How does a small protein take hold of a helical surface that is both greasy and positively charged? Exposed hydrocarbon gains from being covered, but lysines and arginines nearby pay a price if they lose their water and get nothing in return. That was the problem posed by our target, an IS110 family transposase from Bacilli, or possibly just one domain of it.

The target sequence was: MLENDVNLKFSGEKTKRDLPGCIASISWVVVSTAFGVAKLAKVKQFVRATGGARKAAKVLMKIIKGGRSQENFQQFGKIVMDLSSEVLGIKDIKDNCA

We began with a helical minibinder of 92 residues: MSISEINEDFLANIFKAIDETLDEGYYSEEELYEEVAESFIEILYKAVLRFKKLGAKDAVEAFRSIFEAMANNKEFSDNIKKRAKEILKEIS

Computed backbone of the complex, before any changes:
């Protein structure tokens, strides 16, 4: 029954299953590294480079989905892409978001 | 509110808390870390309540694991660990 309910869900639900695990992993990375002044400063630099907290969240979600693809580099530029890597702690993101 | 909107709002709130805390200046690194942790745990709490309301069980379980890790991590103050335990009881 539960397995069939999961299998019967459409493409949106499959995408959402990956996304909830992904955001929880980002939260853990952020929380576990919150005690680094250098890391907090990089997060602030990322926020300012993207134009604010809301824009930073949107940009980060696109980077999580597309990774370090040529498309994301073209759209956001090297500075934003490099800052995003420092914000995210790449290992946990690759394991849960890629 | 959709899962994607909750995720975006959650990340925006995390970024806003960091940006605002650093803009106000910090008194010491320990005080900065405590203020950031206090903001983070409440932002996490609001997010898990939203996921619970939506019935997003996988997200709630992932967030439960985060609160458990916070409650047991010696790097967090007693105040933060106590708050994580309170939240775990509420969302059980």
């Amino acid at each position: 029954m539960l397995e069939n309910d999961v299998n019967l869900k459409f493409s949106g639900e499959k995408t959402k299953r990956d996304l909830p695990g992904c955001i929880a992993s980002i939260s853990w990375v952020v929380v576990s590294t919150a005690f680094g002044v250098a890391k907090l400063a990089k997060v602030k630099q990322f926020v300012r480079a993207t134009g604010g907290a809301r824009k930073a969240a949107k940009v980060l979600m696109k980077i999580i989905k597309g990774g370090r693809s040529q498309e994301n580099f073209q759209q956001f530029g090297k500075i934003v892409m490099d800052l995003s890597s420092e914000v995210l702690g790449i290992k946990d993101i690759k394991d849960n978001c890629a | 509110m959709s899962i994607s909107e909750i995720n975006e709002d959650f990340l925006a709130n995390i970024f806003k808390a960091i940006d605002e805390t650093l803009d106000e200046g910090y008194y010491s690194e320990e005080e900065l870390y405590e203020e950031v942790a206090e903001s983070f745990i409440e932002i996490l709490y609001k997010a898990v309540l939203r996921f619970k309301k939506l019935g997003a069980k996988d997200a709630v379980e992932a967030f439960r694991s985060i609160f458990e890790a916070m409650a047991n991590n010696k790097e967090f103050s007693d105040n933060i660990k106590k708050r994580a335990k309170e939240i775990l009881k509420e969302i059980s």

All the structures and binding effects you will meet here were predicted by computation, and none was measured. Each design was made from the best one so far, which I will call the baseline.

We first changed glutamate 29 to phenylalanine, in the binder's second helix, where the glutamate rested against the target's Val37. The predicted binding outlook was negative. The ring still met Val37, but the binder's Leu32 lost touch with the target's Leu40. The extra bulk apparently disturbed its neighbours without finding a new partner.

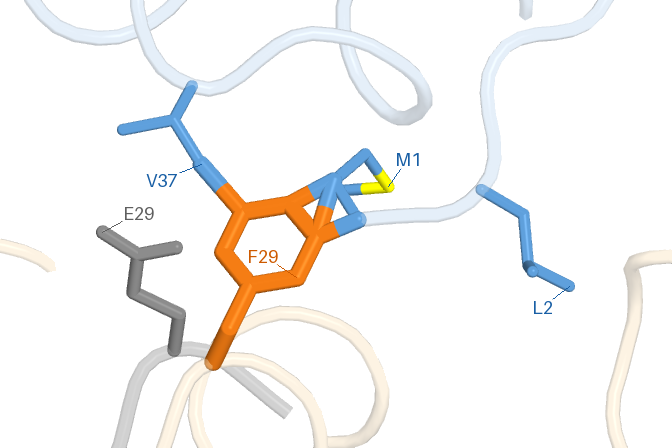
Glutamate 29 to phenylalanine near the target's Met1, Leu2 and Val37, with the old side chain gray, the new one orange and target residues blue. Dashes in these pictures mark polar contacts in a single prediction; the text follows the consensus of the predictions, so the two can differ.

In the first helix, we changed aspartate 19 to leucine. The aspartate formed salt bridges with the target's Lys44 and Arg48 and touched Val47. For this variant, the interface was predicted to bind worse. Leucine lay against Lys44 and Arg48 but could not pair with their charges, and that was probably a poor trade.

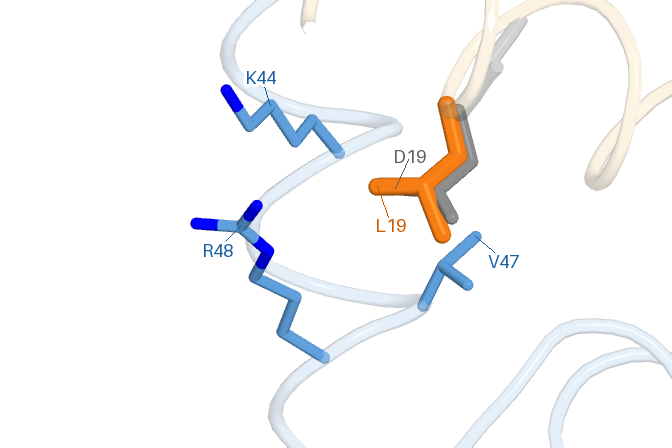
Aspartate 19 to leucine, with the target's Lys44, Val47 and Arg48.

The next design combined serine 4 to isoleucine, aspartate 23 to phenylalanine, aspartate 58 to leucine and methionine 70 to phenylalanine. Ser4 grazed the target's Leu19 and Met61, Asp23 paired with Lys44 and Arg48, Asp58 had no lasting partner, and Met70 touched Val31. Basically, the set pushed predicted binding sharply downward. No reliable bound arrangement emerged. Losing the Asp23 salt bridges was a plausible cause, but we could not blame any single mutation.

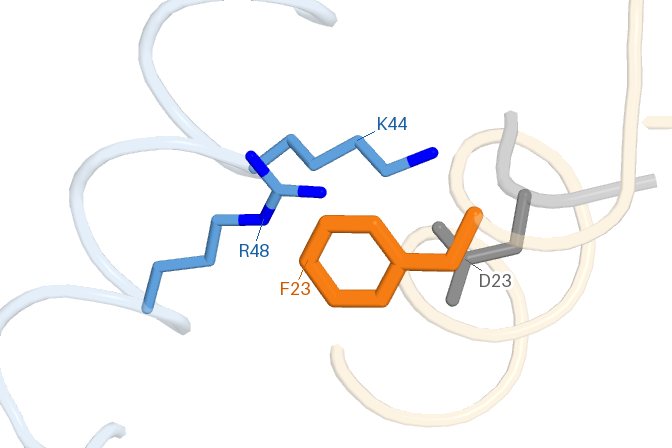
Aspartate 23 to phenylalanine, with the target's Lys44 and Arg48.

Then came leucine 11 to arginine, in the first helix, where the leucine sat among the target's Ile26, Ala57, Leu60 and Met61. Applied to the baseline, this strongly disfavored binding in the model. Arginine kept only Ile26 and Met61, and the binder's Ile66 came away from the target's Trp28. The likely trouble was the cost of putting a charge into hydrocarbon surroundings.

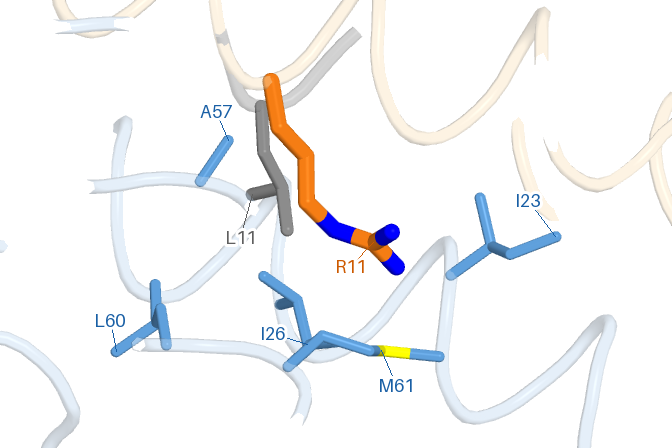
Leucine 11 to arginine, among the target's Ile23, Ile26, Ala57, Leu60 and Met61.

One turn along, we changed phenylalanine 15 to tryptophan. The phenylalanine occupied a pocket lined by the target's Val43, Phe46, Val47, Ala53, Ala56, Ala57 and Leu60. The expected effect on affinity was severely detrimental. The model could no longer place the binder with confidence, which suggested that a pocket suited to a single ring had no room for a double one.

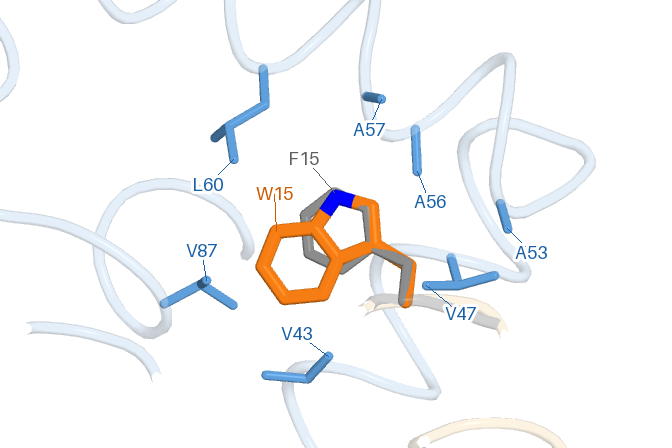
Phenylalanine 15 to tryptophan, with target residues including Val43, Val47, Ala53, Ala56, Ala57 and Leu60.

We returned to the binder residue that paired with the target's Lys44 and Arg48, changing aspartate 19 to asparagine. As a variant of the baseline, this was a weaker predicted binder. Asparagine made a hydrogen bond to Lys44, but the salt bridges at this position were gone, as was the one from the binder's Asp23 to Arg48. Since asparagine keeps nearly the same shape, this result and the leucine result together pointed to the negative charge as what mattered.

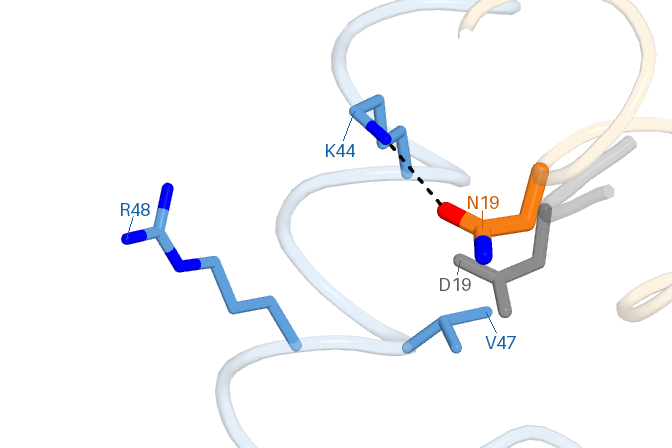
Aspartate 19 to asparagine, with the target's Lys44, Val47 and Arg48.

In the third helix, we changed alanine 69 to leucine, where the alanine touched the target's Trp28. The computed outlook for binding was about neutral. Leucine met the same tryptophan, and a salt bridge appeared between the binder's Glu8 and the target's Arg54. There seemed to be room here for a larger side chain but little reward, and we kept the existing baseline.

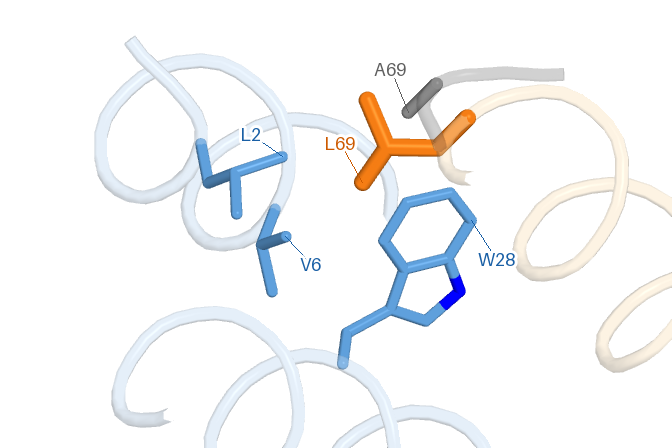
Alanine 69 to leucine, near the target's Leu2, Val6 and Trp28.

Next was glutamate 8 to methionine, in the first helix. The glutamate lay along the target's Lys58 and Met61. With methionine, the modelled interface bound far worse. It kept both neighbours and added Ala57, while the binder's Ala62 reached the target's Phe10. So the added contacts did not explain the result. Perhaps the acid had been valuable for its attraction to the target's nearby Arg54 and Lys58.

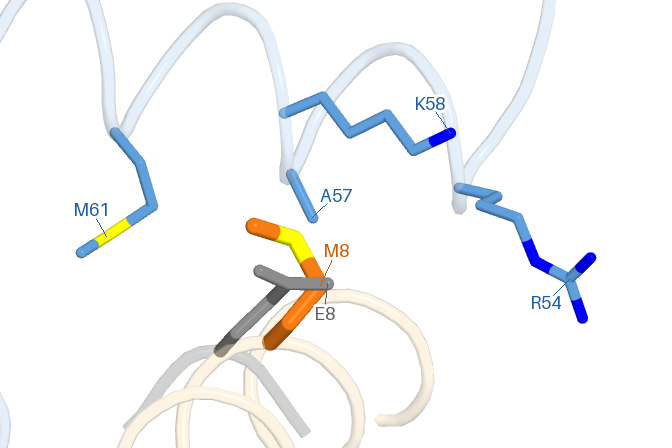
Glutamate 8 to methionine, with the target's Arg54, Ala57, Lys58 and Met61.

Near the binder's amino terminus, we changed isoleucine 3 to glycine. The isoleucine only brushed the target's Pro20. In short, this drove predicted binding steeply downward. The binder shifted, leaving the glycine marginally near the target's Leu19. Its Asn7 lost the target's Ile23, although its Glu8 gained Ala57. Glycine is flexible and a poor helix former, so it may have loosened the start of the first helix.

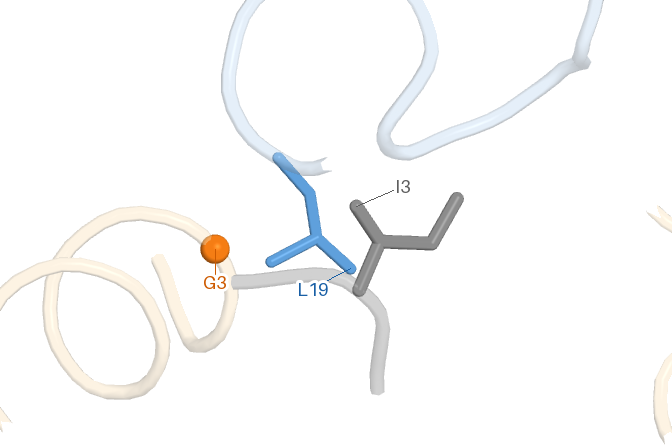
Isoleucine 3 to glycine near the target's Leu19, with the old binder laid onto the new pose.

We then revisited the side chain lying along the target's Lys58 and Met61, with glutamate 8 to aspartate. Made on the baseline, this mutation was computed to disfavor binding heavily. The shorter acid only skimmed the target's Ala57 and Met61. Methionine had offered length without charge, and aspartate offered charge without length, so the position appeared to need both.

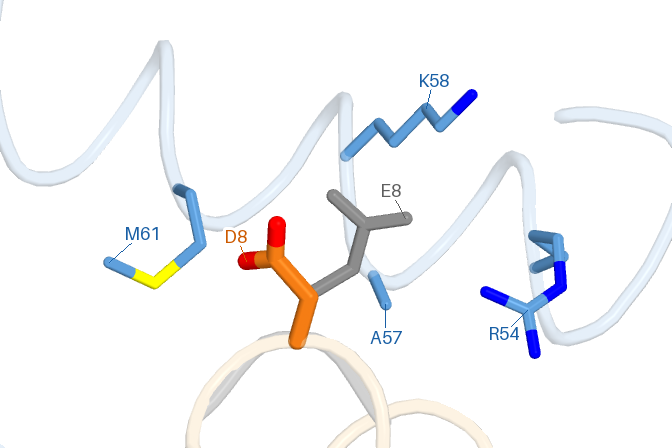
Glutamate 8 to aspartate, with the target's Arg54, Ala57, Lys58 and Met61.

Next door, we changed asparagine 7 to leucine. The asparagine leaned on the target's Ile23. The predicted effect on affinity was beneficial, and this design became the baseline. Leucine kept Ile23 and reached the target's Leu19 and Pro20, while the binder's Glu8 gained Ala57 and its Ser65 met the target's Phe10. A hydrocarbon side chain presumably suited this nonpolar patch better than an amide, which prefers hydrogen-bonding partners.

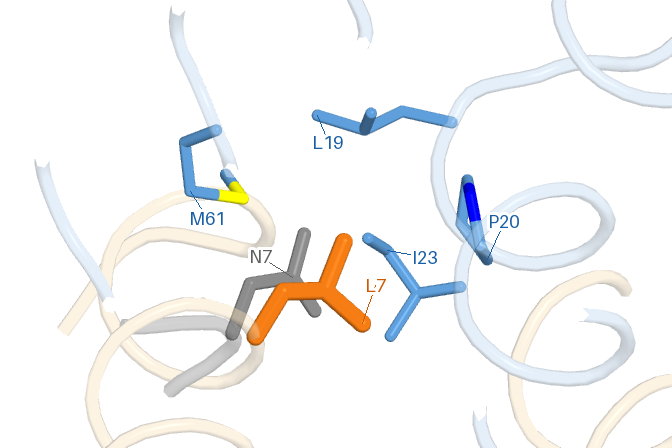
Asparagine 7 to leucine, with the target's Leu19, Pro20, Ile23 and Met61, and the old binder laid onto the new pose.

With Leu7 in place, we changed lysine 16 to proline, midway along the first helix. The lysine made only glancing contact with the target's Ala53. This variant was predicted to be a much weaker binder than the baseline. It gave no trustworthy model of the complex. Proline cannot donate the backbone hydrogen bond that a helix needs, and it probably distorted the stretch holding the binder's Phe15 and Asp19.

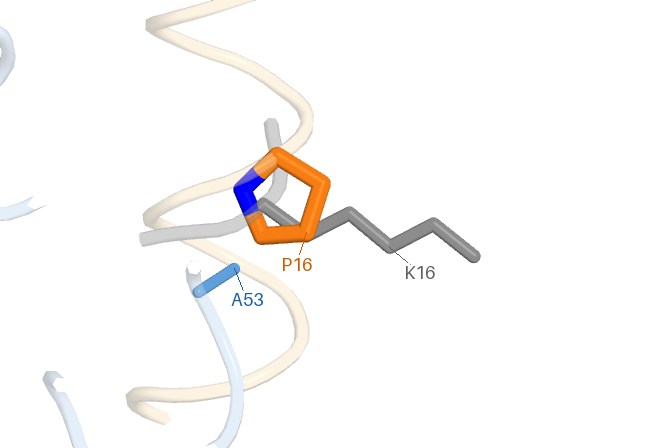
Lysine 16 to proline, beside the target's Ala53.

Another design combined alanine 37 to arginine in the second helix with alanine 62 to serine, isoleucine 66 to valine and alanine 69 to lysine in the third. Ala37 had no steady partner, and Ala62 grazed the target's Phe10, Pro20, Gly21 and Ala24. Ile66 touched the target's Phe10 and Ala24, and Ala69 touched Trp28. The predicted outlook was positive, and all these mutations joined the baseline.

Arg37 hydrogen-bonded to the backbone of the target's Val31, Ser62 settled against Pro20, Val66 kept Ala24, and Lys69 kept Trp28. The binder's Tyr33 gained a hydrogen bond to the backbone of the target's Gly36. Its Phe40 exchanged the target's Val30 for Ser27, and its Ser65 lost the target's Phe10. New hydrogen bonds and a closer fit may both have helped, but no mutation could be credited individually.

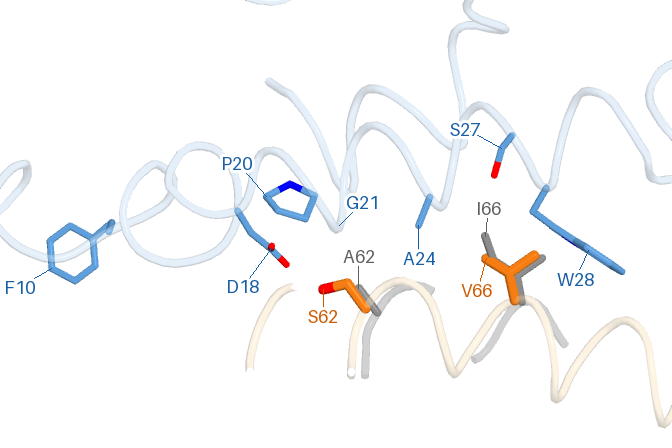
Isoleucine 66 to valine and alanine 62 to serine, with target residues including Phe10, Pro20, Gly21, Ala24 and Trp28.

We then changed phenylalanine 67 to leucine, at a third-helix position with no persistent target contact. For this variant, the interface was predicted to bind better, and we carried the mutation forward. Leucine had no steady target contact either, but the binder's Phe40 regained the target's Val30 and its Met70 regained Val31. The effect looked indirect, perhaps because a smaller side chain let the binder's helices settle differently.

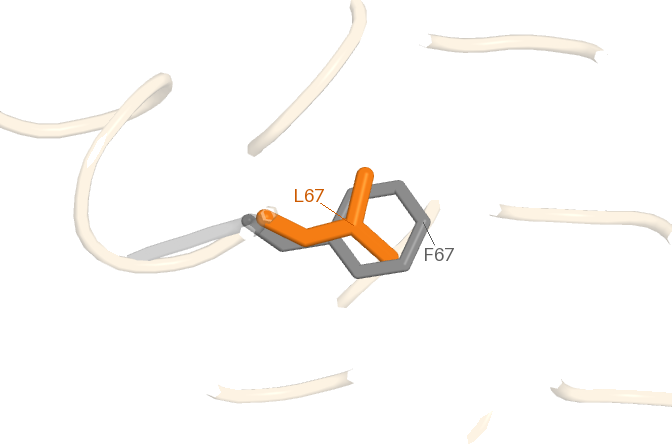
Phenylalanine 67 to leucine, with no target residue close enough to be drawn.

A turn earlier, we changed phenylalanine 63 to isoleucine. This ring covered the target's Pro20, Ile23 and Ala24. Essentially, the mutation sent computed binding a long way downward. Isoleucine held only Ile23. The binder's Leu7 lost Pro20 and Ile23, and its Glu8 lost Ala57, although its Ile3, Leu11 and Ile14 picked up contacts. The broad ring had probably both covered the target and supported the neighbouring first helix.

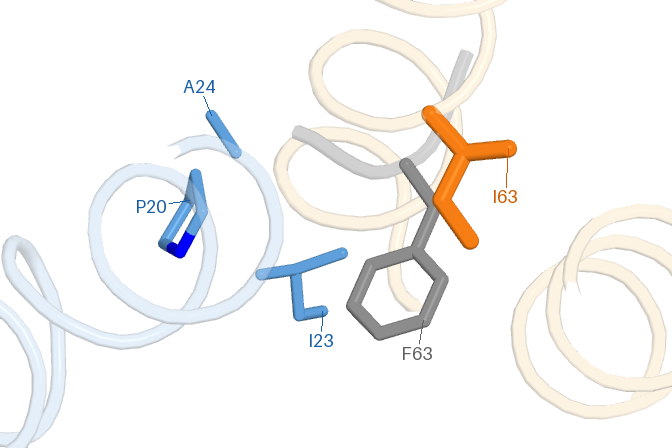
Phenylalanine 63 to isoleucine, with the target's Pro20, Ile23 and Ala24.

In the loop after the third helix, we changed phenylalanine 76 to leucine. The ring lay against the target's Trp28 and Val31. Applied to the baseline, this disfavored predicted binding. Leucine touched the target's Phe35 instead, and the binder moved. Its first helix made some new contacts, but Leu7 lost the target's Pro20, and Glu8 lost Ala57 and a salt bridge to Lys58. The aromatic ring may have helped to hold the whole binder in register.

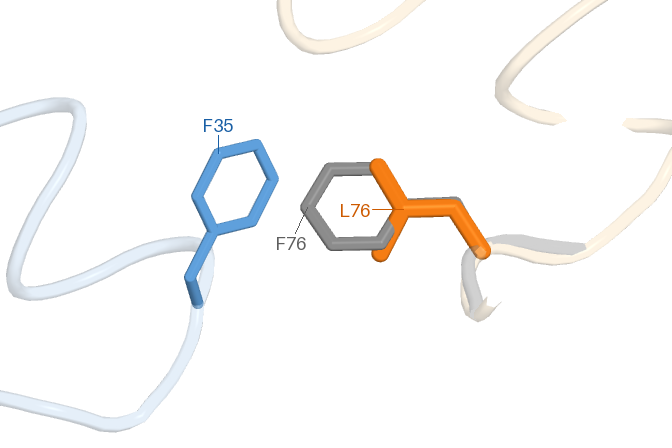
Phenylalanine 76 to leucine near the target's Phe35, with the old binder laid onto the new pose.

Back in the third helix, we changed alanine 59 to glycine, where the methyl group rested on the target's Pro20. The modelled effect on affinity was detrimental. Glycine hardly reached Pro20. The binder's Leu7 gained the target's Met61, but its Phe40, Val66 and Met70 lost Val30, Trp28 and Val31, respectively. Removing the methyl group likely cost both a direct contact and some helix rigidity.

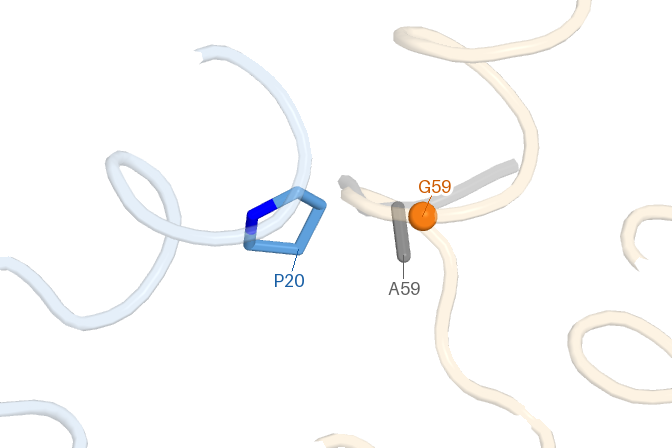
Alanine 59 to glycine, beside the target's Pro20.

The best design overall therefore carried asparagine 7 to leucine, alanine 37 to arginine, alanine 62 to serine, isoleucine 66 to valine, phenylalanine 67 to leucine and alanine 69 to lysine. It was predicted to bind far better than the starting design, with a confidently modelled interface.

Its sequence was: MSISEILEDFLANIFKAIDETLDEGYYSEEELYEEVRESFIEILYKAVLRFKKLGAKDAVESFRSVLEKMANNKEFSDNIKKRAKEILKEIS

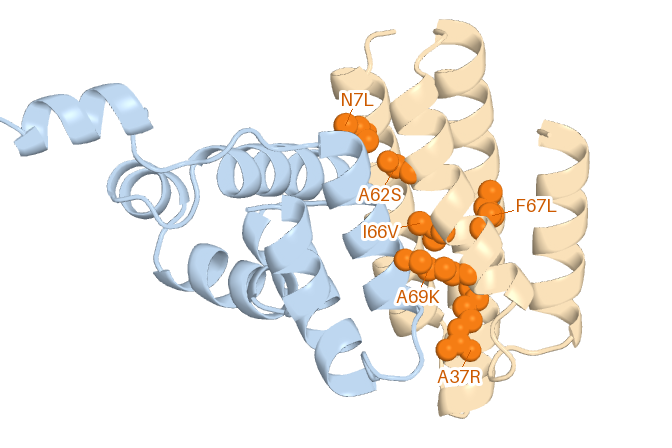
The final complex, with the target pale blue, the binder pale orange and the side chains that differ from the start as orange spheres.

So what did this target want? Along the binder's first helix, the predictions favored leucine at 7 against the target's Leu19, Pro20 and Ile23, leucine at 11, and phenylalanine at 15 in its pocket. They favored acids alongside that hydrophobic core: aspartate at 19, probably also at 23, facing the target's Lys44 and Arg48, and the longer glutamate at 8 beside Lys58.

Elsewhere on the binder, they favored phenylalanines at 63 and 76, over the target's Pro20 to Ala24 patch and its Trp28 and Val31, with alanine at 59 and leucine at 67. Arg37, Ser62, Val66 and Lys69 were supported only as a group.

The predictions argued against a charge at binder position 11, a larger ring at 15, a ring at 29, and neutral replacements for the acids at 8 and 19. They also argued against glycine or proline at the helical positions tried, even where the original side chain hardly met the target.